# Side-chain substitutions in a minibinder against N-methyl-L-tryptophan oxidase

A phenylalanine stands on a helix of archaeal N-methyl-L-tryptophan oxidase, among aliphatic side chains bordered by glutamates and arginines. This surface is the target site for a 68-residue minibinder. All structures and outcomes described here are computed predictions, and none comes from an experiment.

Target sequence: MPDTSYDTIVIGVGGMGSAAVYQLAKRGHDVLGIERYDIPHRRGSSHGDTRIFRLTQPEHPDYVPLAERARTLWRRLEAESGADLLTTTGSIHAGPEGSEVVAGAVDSCEAHDVPYEVLSGTELNERFPGYELPDGHRGVFQPDGGYLACERAISTHVEQAFSHGATVRAREAVREVDIGENDVTVRTDRDEYTADSLVVAAGAWAGKQLEFLSDFLTPERRIMGWFQPKAPDRFAPSNFPVFSVDVPAGHYYGFPVFERSGFKIGMTPESPAPIDPDEWDDEPTVDDERDLRRLLDDNFPDAAGETLRLTTCIITSSEDGHFYLDTHPEYGHVSIAAGFTGHGYKFCSVVGEVLADFATDGATDNPIDVHRFEDRI

Starting binder: LTYSYPTDEDLDKYFELLKKYPDDEEKVYEIVKKIAEENDSALLVFNVIFFVMQEFGYDYNKYKPFLR

Predicted starting complex, target first:
């Protein structure tokens, strides 16, 4: 008979939840992580080989201190595990001259002394030959940017959590959560568990797990694609910064070639439609491929080779564009991470630390004011 | 090793094979070794090791070398 009583239960063992399980285990907590699917899995937000790491978000400069802590924690995980997780390549935020994406990136860098250069489209294209940005564009180059190996990071967090005594269960679906005054009971399709505290890191299912958030979280469909570079050396990590760009074709992001996976890009649709994470069509379409190839044809023609892979992904948008990271409004022993809005993976390491701080101490020293519930729900 | 996802069918087939020997750790070890030799996917091998640990209670660290 497995143990059924724990100090803390973590629901969802994806990017955020795996980091929480690791941090709790490392502190000597008796932690149980529960995941509906395999670990890692492709049914959520934390798959697709890579995610961008950068210190700044154009939307708000207050993300920088959290991203700096996240970088420290990613490097610690690498040192502890021996895994290669965070690769520094530099990053580009680019858009039309005078655009908010450019101005916001500069403002964030200035507010927090993050190294950067502003390059004209011509300068950027000459410096990074894989890029062909339009004349009227500007790029904000940040040498500290790069990418995370996202599935590897999840498995590495879980592996290190095992070495610290964590229990993690995969292919086990949570059916019911009862929050008591000083404890929780979690019922799954396999067993019933109790704990003193609860961490909810349920990704696209957070609104279904937590009714008070349901009106503030919107799961949305995204598409990613990998393409065979025609000029592979131009897209190697040593020669090609990750990017987030606004171009005439739309808003896109992308990566140098990660190992053998090809040139990866993704896009944010102009009018994203909500989905039900339990009942959506996850098959990529011909239209998806066409939309991705517009970027290749116009802005990365040396990467416009054969399509290697197309993959859909769910992101969960918050109503105001900032993720939620806080304790439950009524139950201080319940901690929540949700609504990462397609830009939150880089924070998994520090989000795990914050969730562990809440579960062990009821508070955190990490700078999360922008992410708390107060005045936002 | 690659980070391609295993199919559900492949994982289920391997899990059903392993379930035939829940108390025979030597047999399970040899099966996992063969699976790791036959597959380039790090995600597949990790899931197979995870399954053996979760369902049979075997030591993850004994199998971890197969991820190399």
């Amino acid at each position: 008979m497995p143990d059924t009583s724990y100090d803390t239960i973590v629901i969802g063992v994806g990017g955020m939840g795996s980091a929480a399980v690791y941090q709790l285990a490392k502190r000597g907590h008796d932690v149980l992580g529960i995941e509906r699917y395999d670990i890692p899995h492709r049914r959520g937000s934390s798959h697709g080989d890579t995610r961008i790491f950068r210190l700044t978000q154009p939307e708000h400069p207050d993300y920088v201190p959290l991203a700096e802590r996240a970088r420290t924690l990613w490097r610690r995980l690498e040192a502890e595990s021996g895994a290669d997780l965070l690769t520094t390549t530099g990053s580009i935020h680019a858009g039309p001259e005078g655009s908010e994406v450019v101005a916001g990136a500069v403002d964030s860098c200035e507010a927090h002394d993050v190294p950067y250069e502003v390059l004209s489209g011509t300068e950027l294209n000459e410096r990074f030959p894989g890029y062909e940005l339009p004349d009227g564009h500007r790029g904000v180059f940040q040498p500290d940017g790069g990418y995370l190996a996202c599935e590897r990071a999840i498995s590495t967090h879980v592996e290190q959590a095992f070495s610290h005594g964590a229990t993690v269960r995969a292919r086990e679906a949570v059916r019911e959560v009862d929050i008591g005054e000083n404890d929780v009971t979690v019922r799954t399709d396999r067993d019933e568990y109790t704990a003193d505290s609860l961490v909810v890191a349920a990704g696209a299912w957070a609104g279904k797990q937590l009714e008070f958030l349901s009106d503030f979280l919107t799961p949305e469909r995204r598409i990613m694609g990998w393409f065979q570079p025609k000029a592979p050396d131009r897209f190697a990590p040593s020669n090609f910064p990750v990017f987030s760009v606004d171009v005439p074709a739309g808003h896109y992001y992308g990566f140098p070639v990660f190992e053998r996976s090809g040139f990866k890009i993704g896009m944010t649709p102009e009018s994203p439609a909500p989905i039900d994470p339990d009942e959506w069509d996850d098959e990529p379409t011909v239209d998806d491929e066409r939309d991705l190839r517009r970027l290749l044809d116009d802005n990365f023609p040396d990467a416009a080779g054969e399509t290697l892979r197309l993959t859909t992904c769910i992101i969960t948008s918050s109503e105001d564009g900032h993720f939620y990271l806080d304790t439950h409004p009524e139950y201080g022993h319940v901690s929540i991470a949700a609504g990462f809005t397609g830009h939150g993976y880089k924070f998994c390491s520090v989000v795990g630390e914050v969730l562990a701080d809440f579960a062990t101490d009821g508070a955190t020293d990490n700078p999360i004011d922008v992410h708390r519930f107060e005045d936002r729900i | 090793l690659t980070y391609s996802y295993p199919t559900d069918e492949d994982l289920d087939k391997y899990f059903e094979l392993l379930k035939k020997y829940p108390d025979d750790e030597e047999k399970v070890y040899e099966i996992v070794k063969k699976i790791a030799e036959e597959n380039d996917s790090a995600l597949l091998v990790f899931n197979v090791i995870f399954f053996v640990m979760q369902e049979f209670g075997y030591d993850y660290n004994k199998y971890k070398p197969f991820l190399r």

At the start, binder helix 3 lays L43, F46, F50 and M53 across the site, the last two touching that phenylalanine, target F162. Binder Y60 meets it from helix 4, while Y3 and Y5 reach the target from the N-terminal loop. Each mutant is made from the working design, the best binder so far, and compared with it. Substitution positions always refer to the binder.

Mutant 1. With Y to F at position 60, the interface is predicted to bind better. The tyrosine lies against target E159 and F162 and hydrogen-bonds to E159. Phenylalanine gives up that bond but keeps both packing contacts, and binder K64 gains a hydrogen bond to target S163. The hydroxyl therefore seems dispensable, perhaps because its bond does little to repay the cost of shedding water. F60 enters the working design.

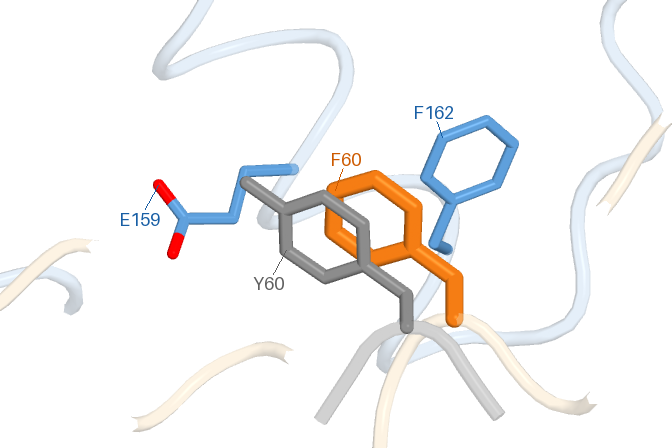
Y to F at position 60 beside target E159 and F162, with the old side chain gray, the new one orange and target residues blue. The close-ups each come from a single predicted structure, whose polar contacts are dashed; the text follows the consensus of the predictions, so the two can differ.

Mutant 2. If Y to E at position 5 goes ahead, the working design is expected to be matched as a binder. The loop tyrosine touches target H41, R42, H47 and E151, hydrogen-bonding to E151 and the H41 backbone. Glutamate holds on to R42, bonding to its backbone, but brings a negative charge near E151. New contacts elsewhere, including a salt bridge from binder K64 to target E159, may compensate. Y5 stays.

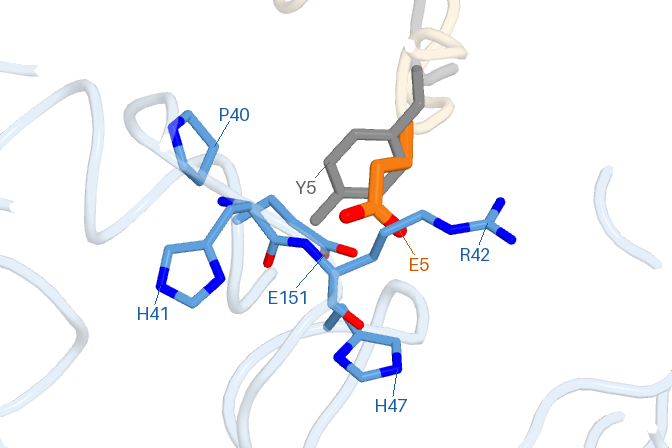
Y to E at position 5, with target P40, H41, R42, H47 and E151.

Mutant 3. The form combining Y to E at position 5 with L to F at position 43 is predicted to perform on a par with the working design. Binder E5 forms a salt bridge with target R42 but approaches the like-charged D49. On helix 3, F43 keeps the leucine's contact with target P40 and trades E151 for R42, while binder Y3 leaves target R152. Gains and losses plausibly cancel, and neither substitution is kept.

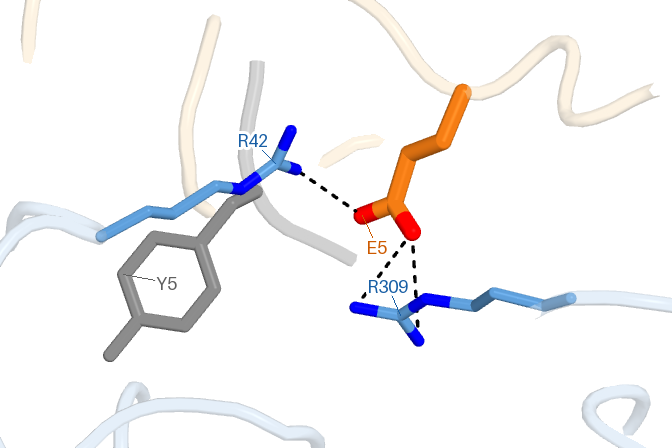
Y to E at position 5 near target R42 and R309, with the old binder laid onto the new pose.

Mutant 4. Introducing Y to E at position 5 and N to Q at position 61 leaves predicted affinity about the same. In place of the tyrosine's broad packing, E5 pairs with target R42 and R309, though it also sits near target D49 and E151. Such mixed surroundings may offer a negative charge little net reward. Position 61, on helix 4, only grazes the target with either amide. The working design is unchanged.

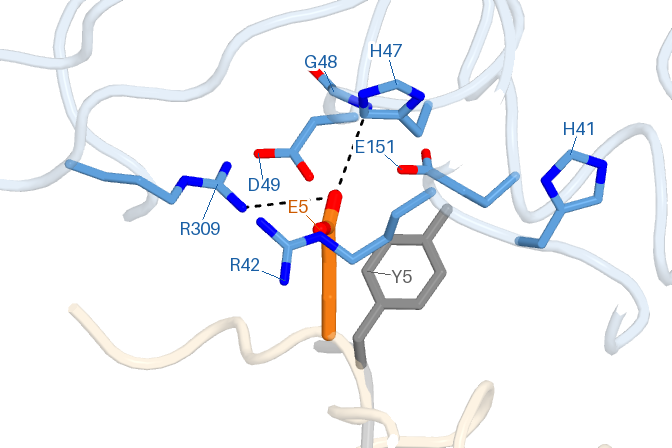
Y to E at position 5 among target residues including R42, D49, E151 and R309.

Mutant 5. For predicted binding, L to F at position 43 on its own is harmful. Both side chains rest on target P40 and E151, so the contacts do not explain the loss. A rigid ring may fit less comfortably than leucine, although mutant 3 tolerates it alongside E5, so any penalty appears to depend on context. L43 is retained.

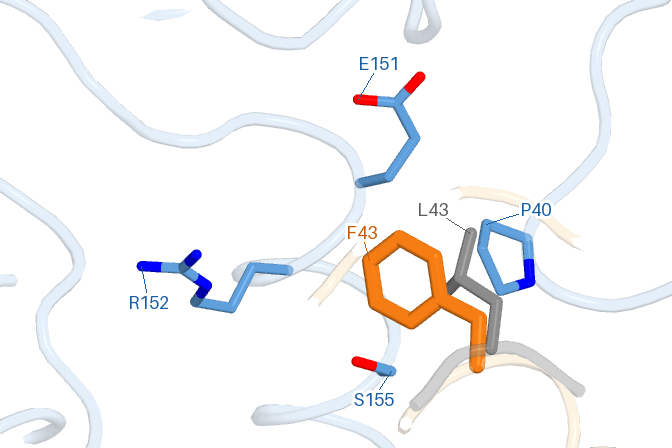
L to F at position 43, with target P40, E151, R152 and S155.

Mutant 6. With D to Y at position 12, the modelled interface binds about as well as before. This helix 1 aspartate forms a salt bridge with target R171 in the starting design but only brushes it in the working design. Tyrosine finds no lasting contact, so little seems to be lost or gained. D12 stays.

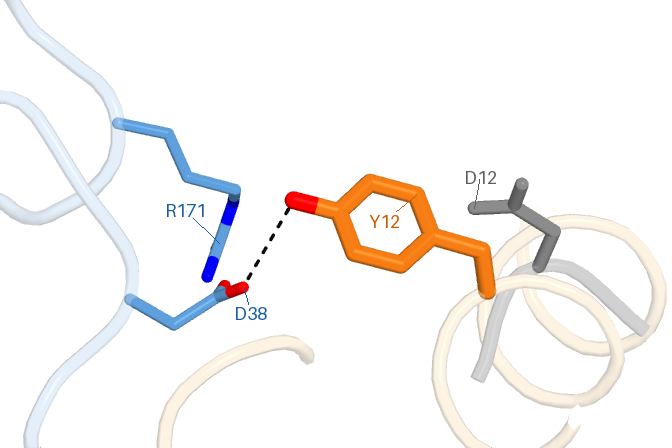
D to Y at position 12, with target D38 and R171.

Mutant 7. Making Y to N at position 5 and F to K at position 60 is expected to give a binder that equals the working design. Asparagine preserves the hydrogen bond to target E151 without the ring's packing. Lysine lies against target F162, presumably through its hydrocarbon stem, but no longer against E159. A new salt bridge from binder D40 to target R260 may help offset the losses. Neither substitution is carried forward.

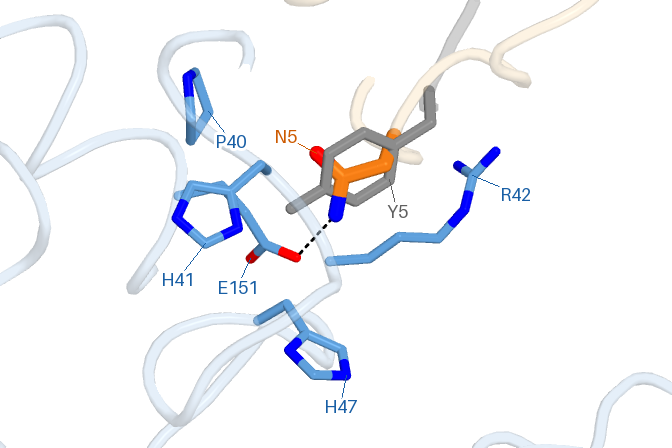
Y to N at position 5, with target P40, H41, R42, H47 and E151.

Mutant 8. The form with T to S at position 2 and F to L at position 46 is predicted to perform worse than the working design. In the loop, position 2 loses a faint contact with target R260. On helix 3, phenylalanine spans target S155 and V158, whereas leucine reaches only S155. Binder F50 picks up V158, but L43 loses target E151. The cost cannot be assigned to either substitution alone, and both are dropped.

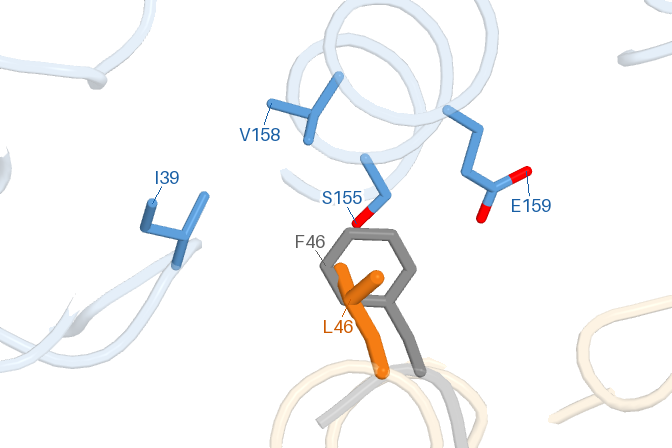
F to L at position 46, with target I39, S155, V158 and E159.

Mutant 9. Introducing F to L at position 46 and K to M at position 64 greatly increases predicted affinity. L46 only skims the target, while binder F50 gains target V158 and binder N47 gains target D38, as in mutant 8. On helix 4, methionine keeps the lysine's contact with target E159 and replaces its hydrogen bond to S163 with packing. Binder N61 also settles against target F162. The contrast with mutant 8 suggests that an uncharged, flexible chain suits position 64, but M64 is not tested alone, so the gain belongs to the pair. Both join the working design.

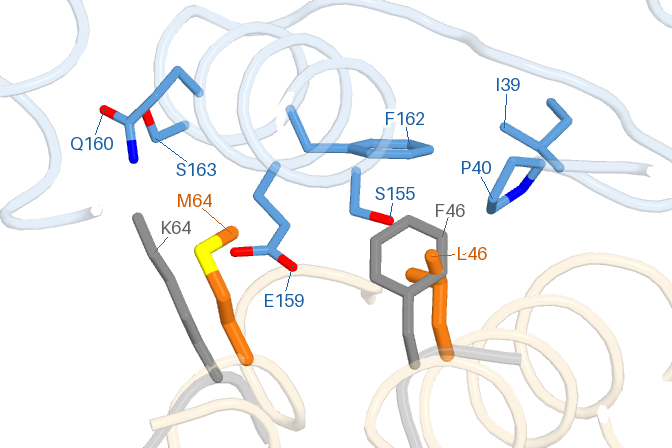
F to L at position 46 and K to M at position 64, with target residues including I39, S155, E159, F162 and S163.

Mutant 10. Pairing L to V at position 46 with M to N at position 53 is detrimental to computed binding. Both shorten side chains on helix 3. Valine retains only a glancing contact with target I39, and asparagine merely brushes target F162, where methionine packs. Thinner packing could contribute, as could the weaker helix-forming tendency of both new residues, but their effects are not separated. The pair is set aside.

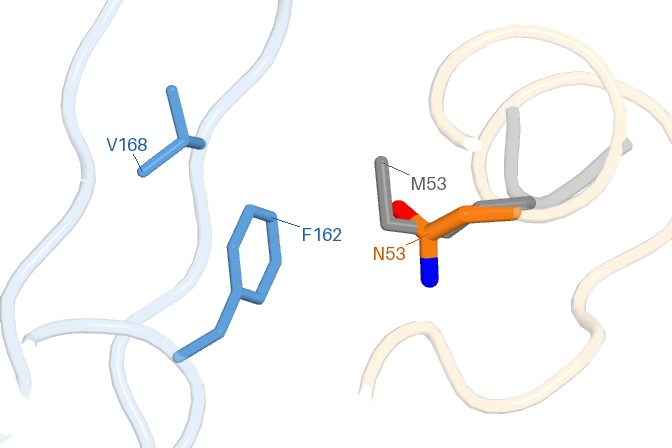
M to N at position 53, with target F162 and V168.

Mutant 11. With F to Y at position 50, the interface is predicted to bind far worse. The phenylalanine on helix 3 sits in a hydrophobic patch formed by target I39, V158, F162, V168 and A170. Tyrosine hydrogen-bonds to the I39 backbone but loses V168, and binder D8 comes near the like-charged target D38. The likely lesson is that a new hydrogen bond need not repay the cost of fitting a hydroxyl into a nonpolar space. The working design keeps F50.

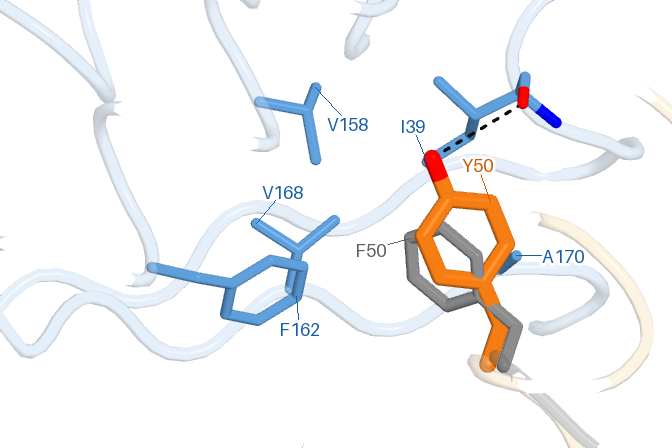
F to Y at position 50, with target I39, V158, F162, V168 and A170.

Mutant 12. If M to R at position 53 and L to Y at position 67 go ahead, the working design is expected to remain the better binder by far. Arginine still lies on target F162 but puts a charge beside the hydrophobic patch. On helix 4, tyrosine exchanges the leucine's packing against target E159 for a hydrogen bond to S155. Binder N61 loses both its packing on target F162 and its bond to that residue's backbone. New salt bridges from helix 1 apparently cannot compensate. Either substitution could be responsible, and neither is kept.

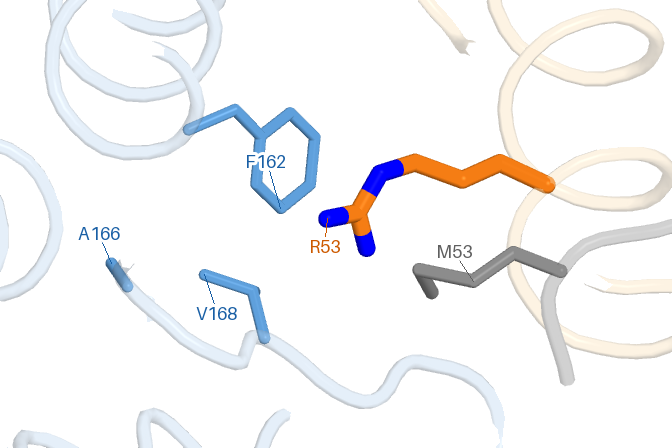
M to R at position 53, with target F162, A166 and V168.

Mutant 13. The form carrying F to I at position 50 and M to N at position 53 is predicted to outperform the working design. Isoleucine keeps only target I39 and F162 from the ring's partners, and N53 has little contact with F162. Elsewhere, binder D12 forms a salt bridge with target R171, and binder Y5 gains target P40. The reduced local packing does not readily explain an improvement, though smaller side chains might let the binder seat differently. Since N53 also appears in the unfavorable mutant 10, it cannot be called helpful in itself. Both substitutions enter the working design.

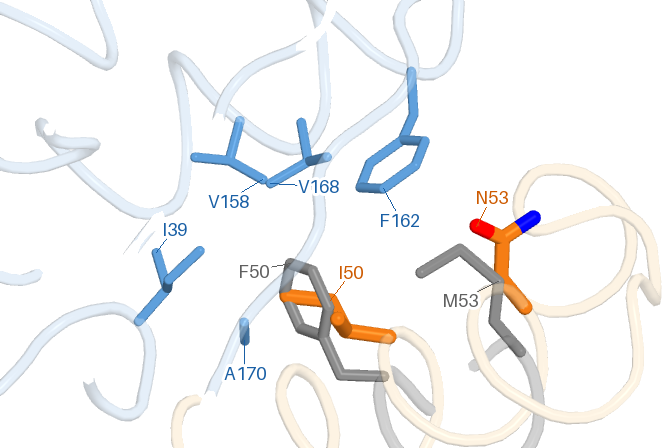
F to I at position 50 and M to N at position 53, with target I39, V158, F162, V168 and A170.

Mutant 14. For predicted binding, F to M at position 60 together with L to K at position 67 is harmful. Beforehand, F60 covers target E159 and F162, and L67 also leans on E159. Neither replacement holds a stable contact, and farther away binder Y5 loses target H47. Helix 4 seems to lose part of its grip, although the share of each substitution is unknown. F60 and L67 stay.

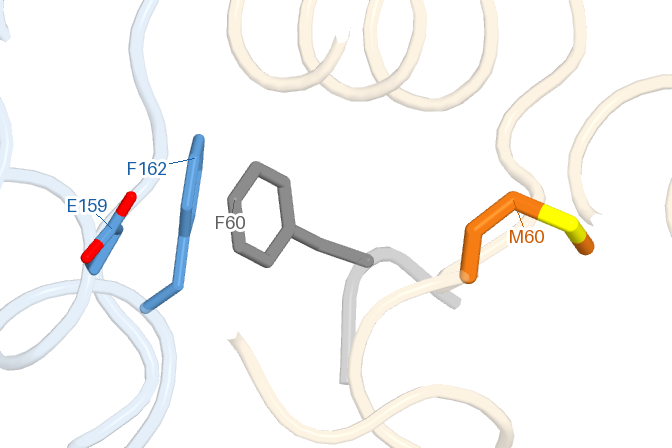
F to M at position 60, with target E159 and F162.

Mutant 15. With N to Q at position 61, the modelled interface binds much as before. Asparagine hydrogen-bonds to the backbone of target F162, whereas the longer glutamine rests against target S163. This looks like an even exchange, consistent with the neutral result of mutant 4. N61 is retained.

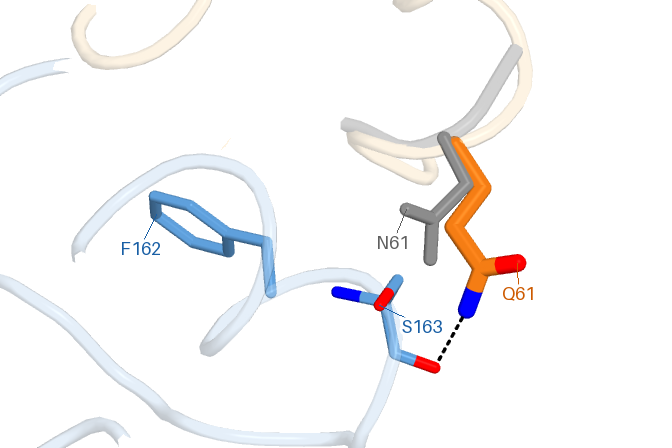
N to Q at position 61, with target F162 and S163.

Mutant 16. If Y to L at position 3 and Y to M at position 5 are made, the working design is expected to remain the stronger binder. Leucine keeps target R152 and trades E151 for F258. Methionine keeps target P40, H41 and R42 and adds a backbone hydrogen bond to R42, but gives up H47 and E151. Removing both loop contacts with E151 may be the cost, since earlier mutants that replace Y5 while keeping Y3 are neutral. Both tyrosines stay.

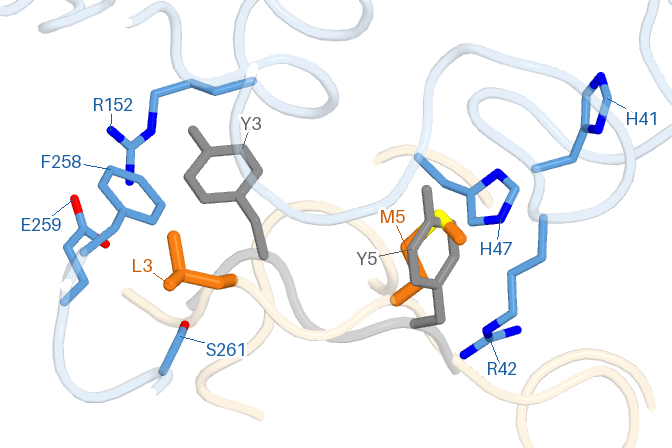
Y to M at position 5 and Y to L at position 3, with target residues including H41, R42, H47, R152 and F258.

The best design overall is mutant 13, which is predicted to bind far better than the start and has a confidently modelled interface. It carries F to L at position 46, F to I at position 50, M to N at position 53, Y to F at position 60 and K to M at position 64.

Final binder: LTYSYPTDEDLDKYFELLKKYPDDEEKVYEIVKKIAEENDSALLVLNVIIFVNQEFGYDFNKYMPFLR

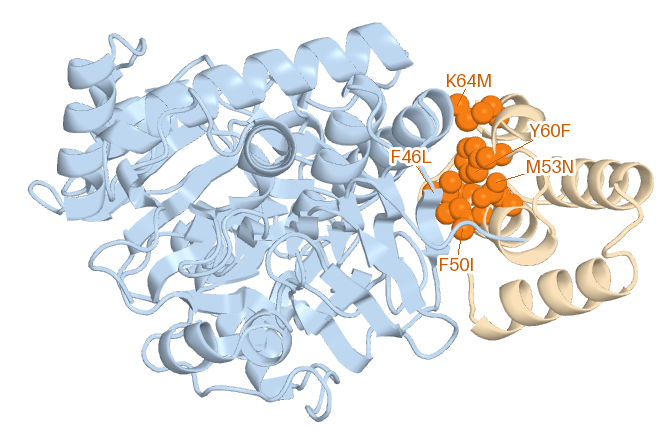
The final complex, with the target pale blue, the binder pale orange and side chains that differ from the start as orange spheres.

The predictions favor a binder that covers target F162 and its neighbors with nonpolar side chains. On helix 3, that means leucine at position 43 against target P40 and E151, leucine at 46 against S155, and isoleucine at 50 against I39 and F162. On helix 4, phenylalanine at 60, methionine at 64 and leucine at 67 all lie along target E159, using it as a packing surface despite its charge. Binder L46 is favored together with M64, and I50 together with N53, so these are best carried as pairs.

Around this center, the favored design keeps loop tyrosines at positions 3 and 5 against target E151, though position 5 tolerates some change. Binder N47, Q54 and N61 hydrogen-bond to the target backbone, and binder D12 and E55 pair with target R171 and R190, but none of these polar contacts is shown to be essential. The predictions argue most strongly against tyrosine at position 50 and against arginine at 53 combined with tyrosine at 67. They also disfavor phenylalanine alone at 43, losing the packing at 60 and 67 together, and replacing both loop tyrosines at once.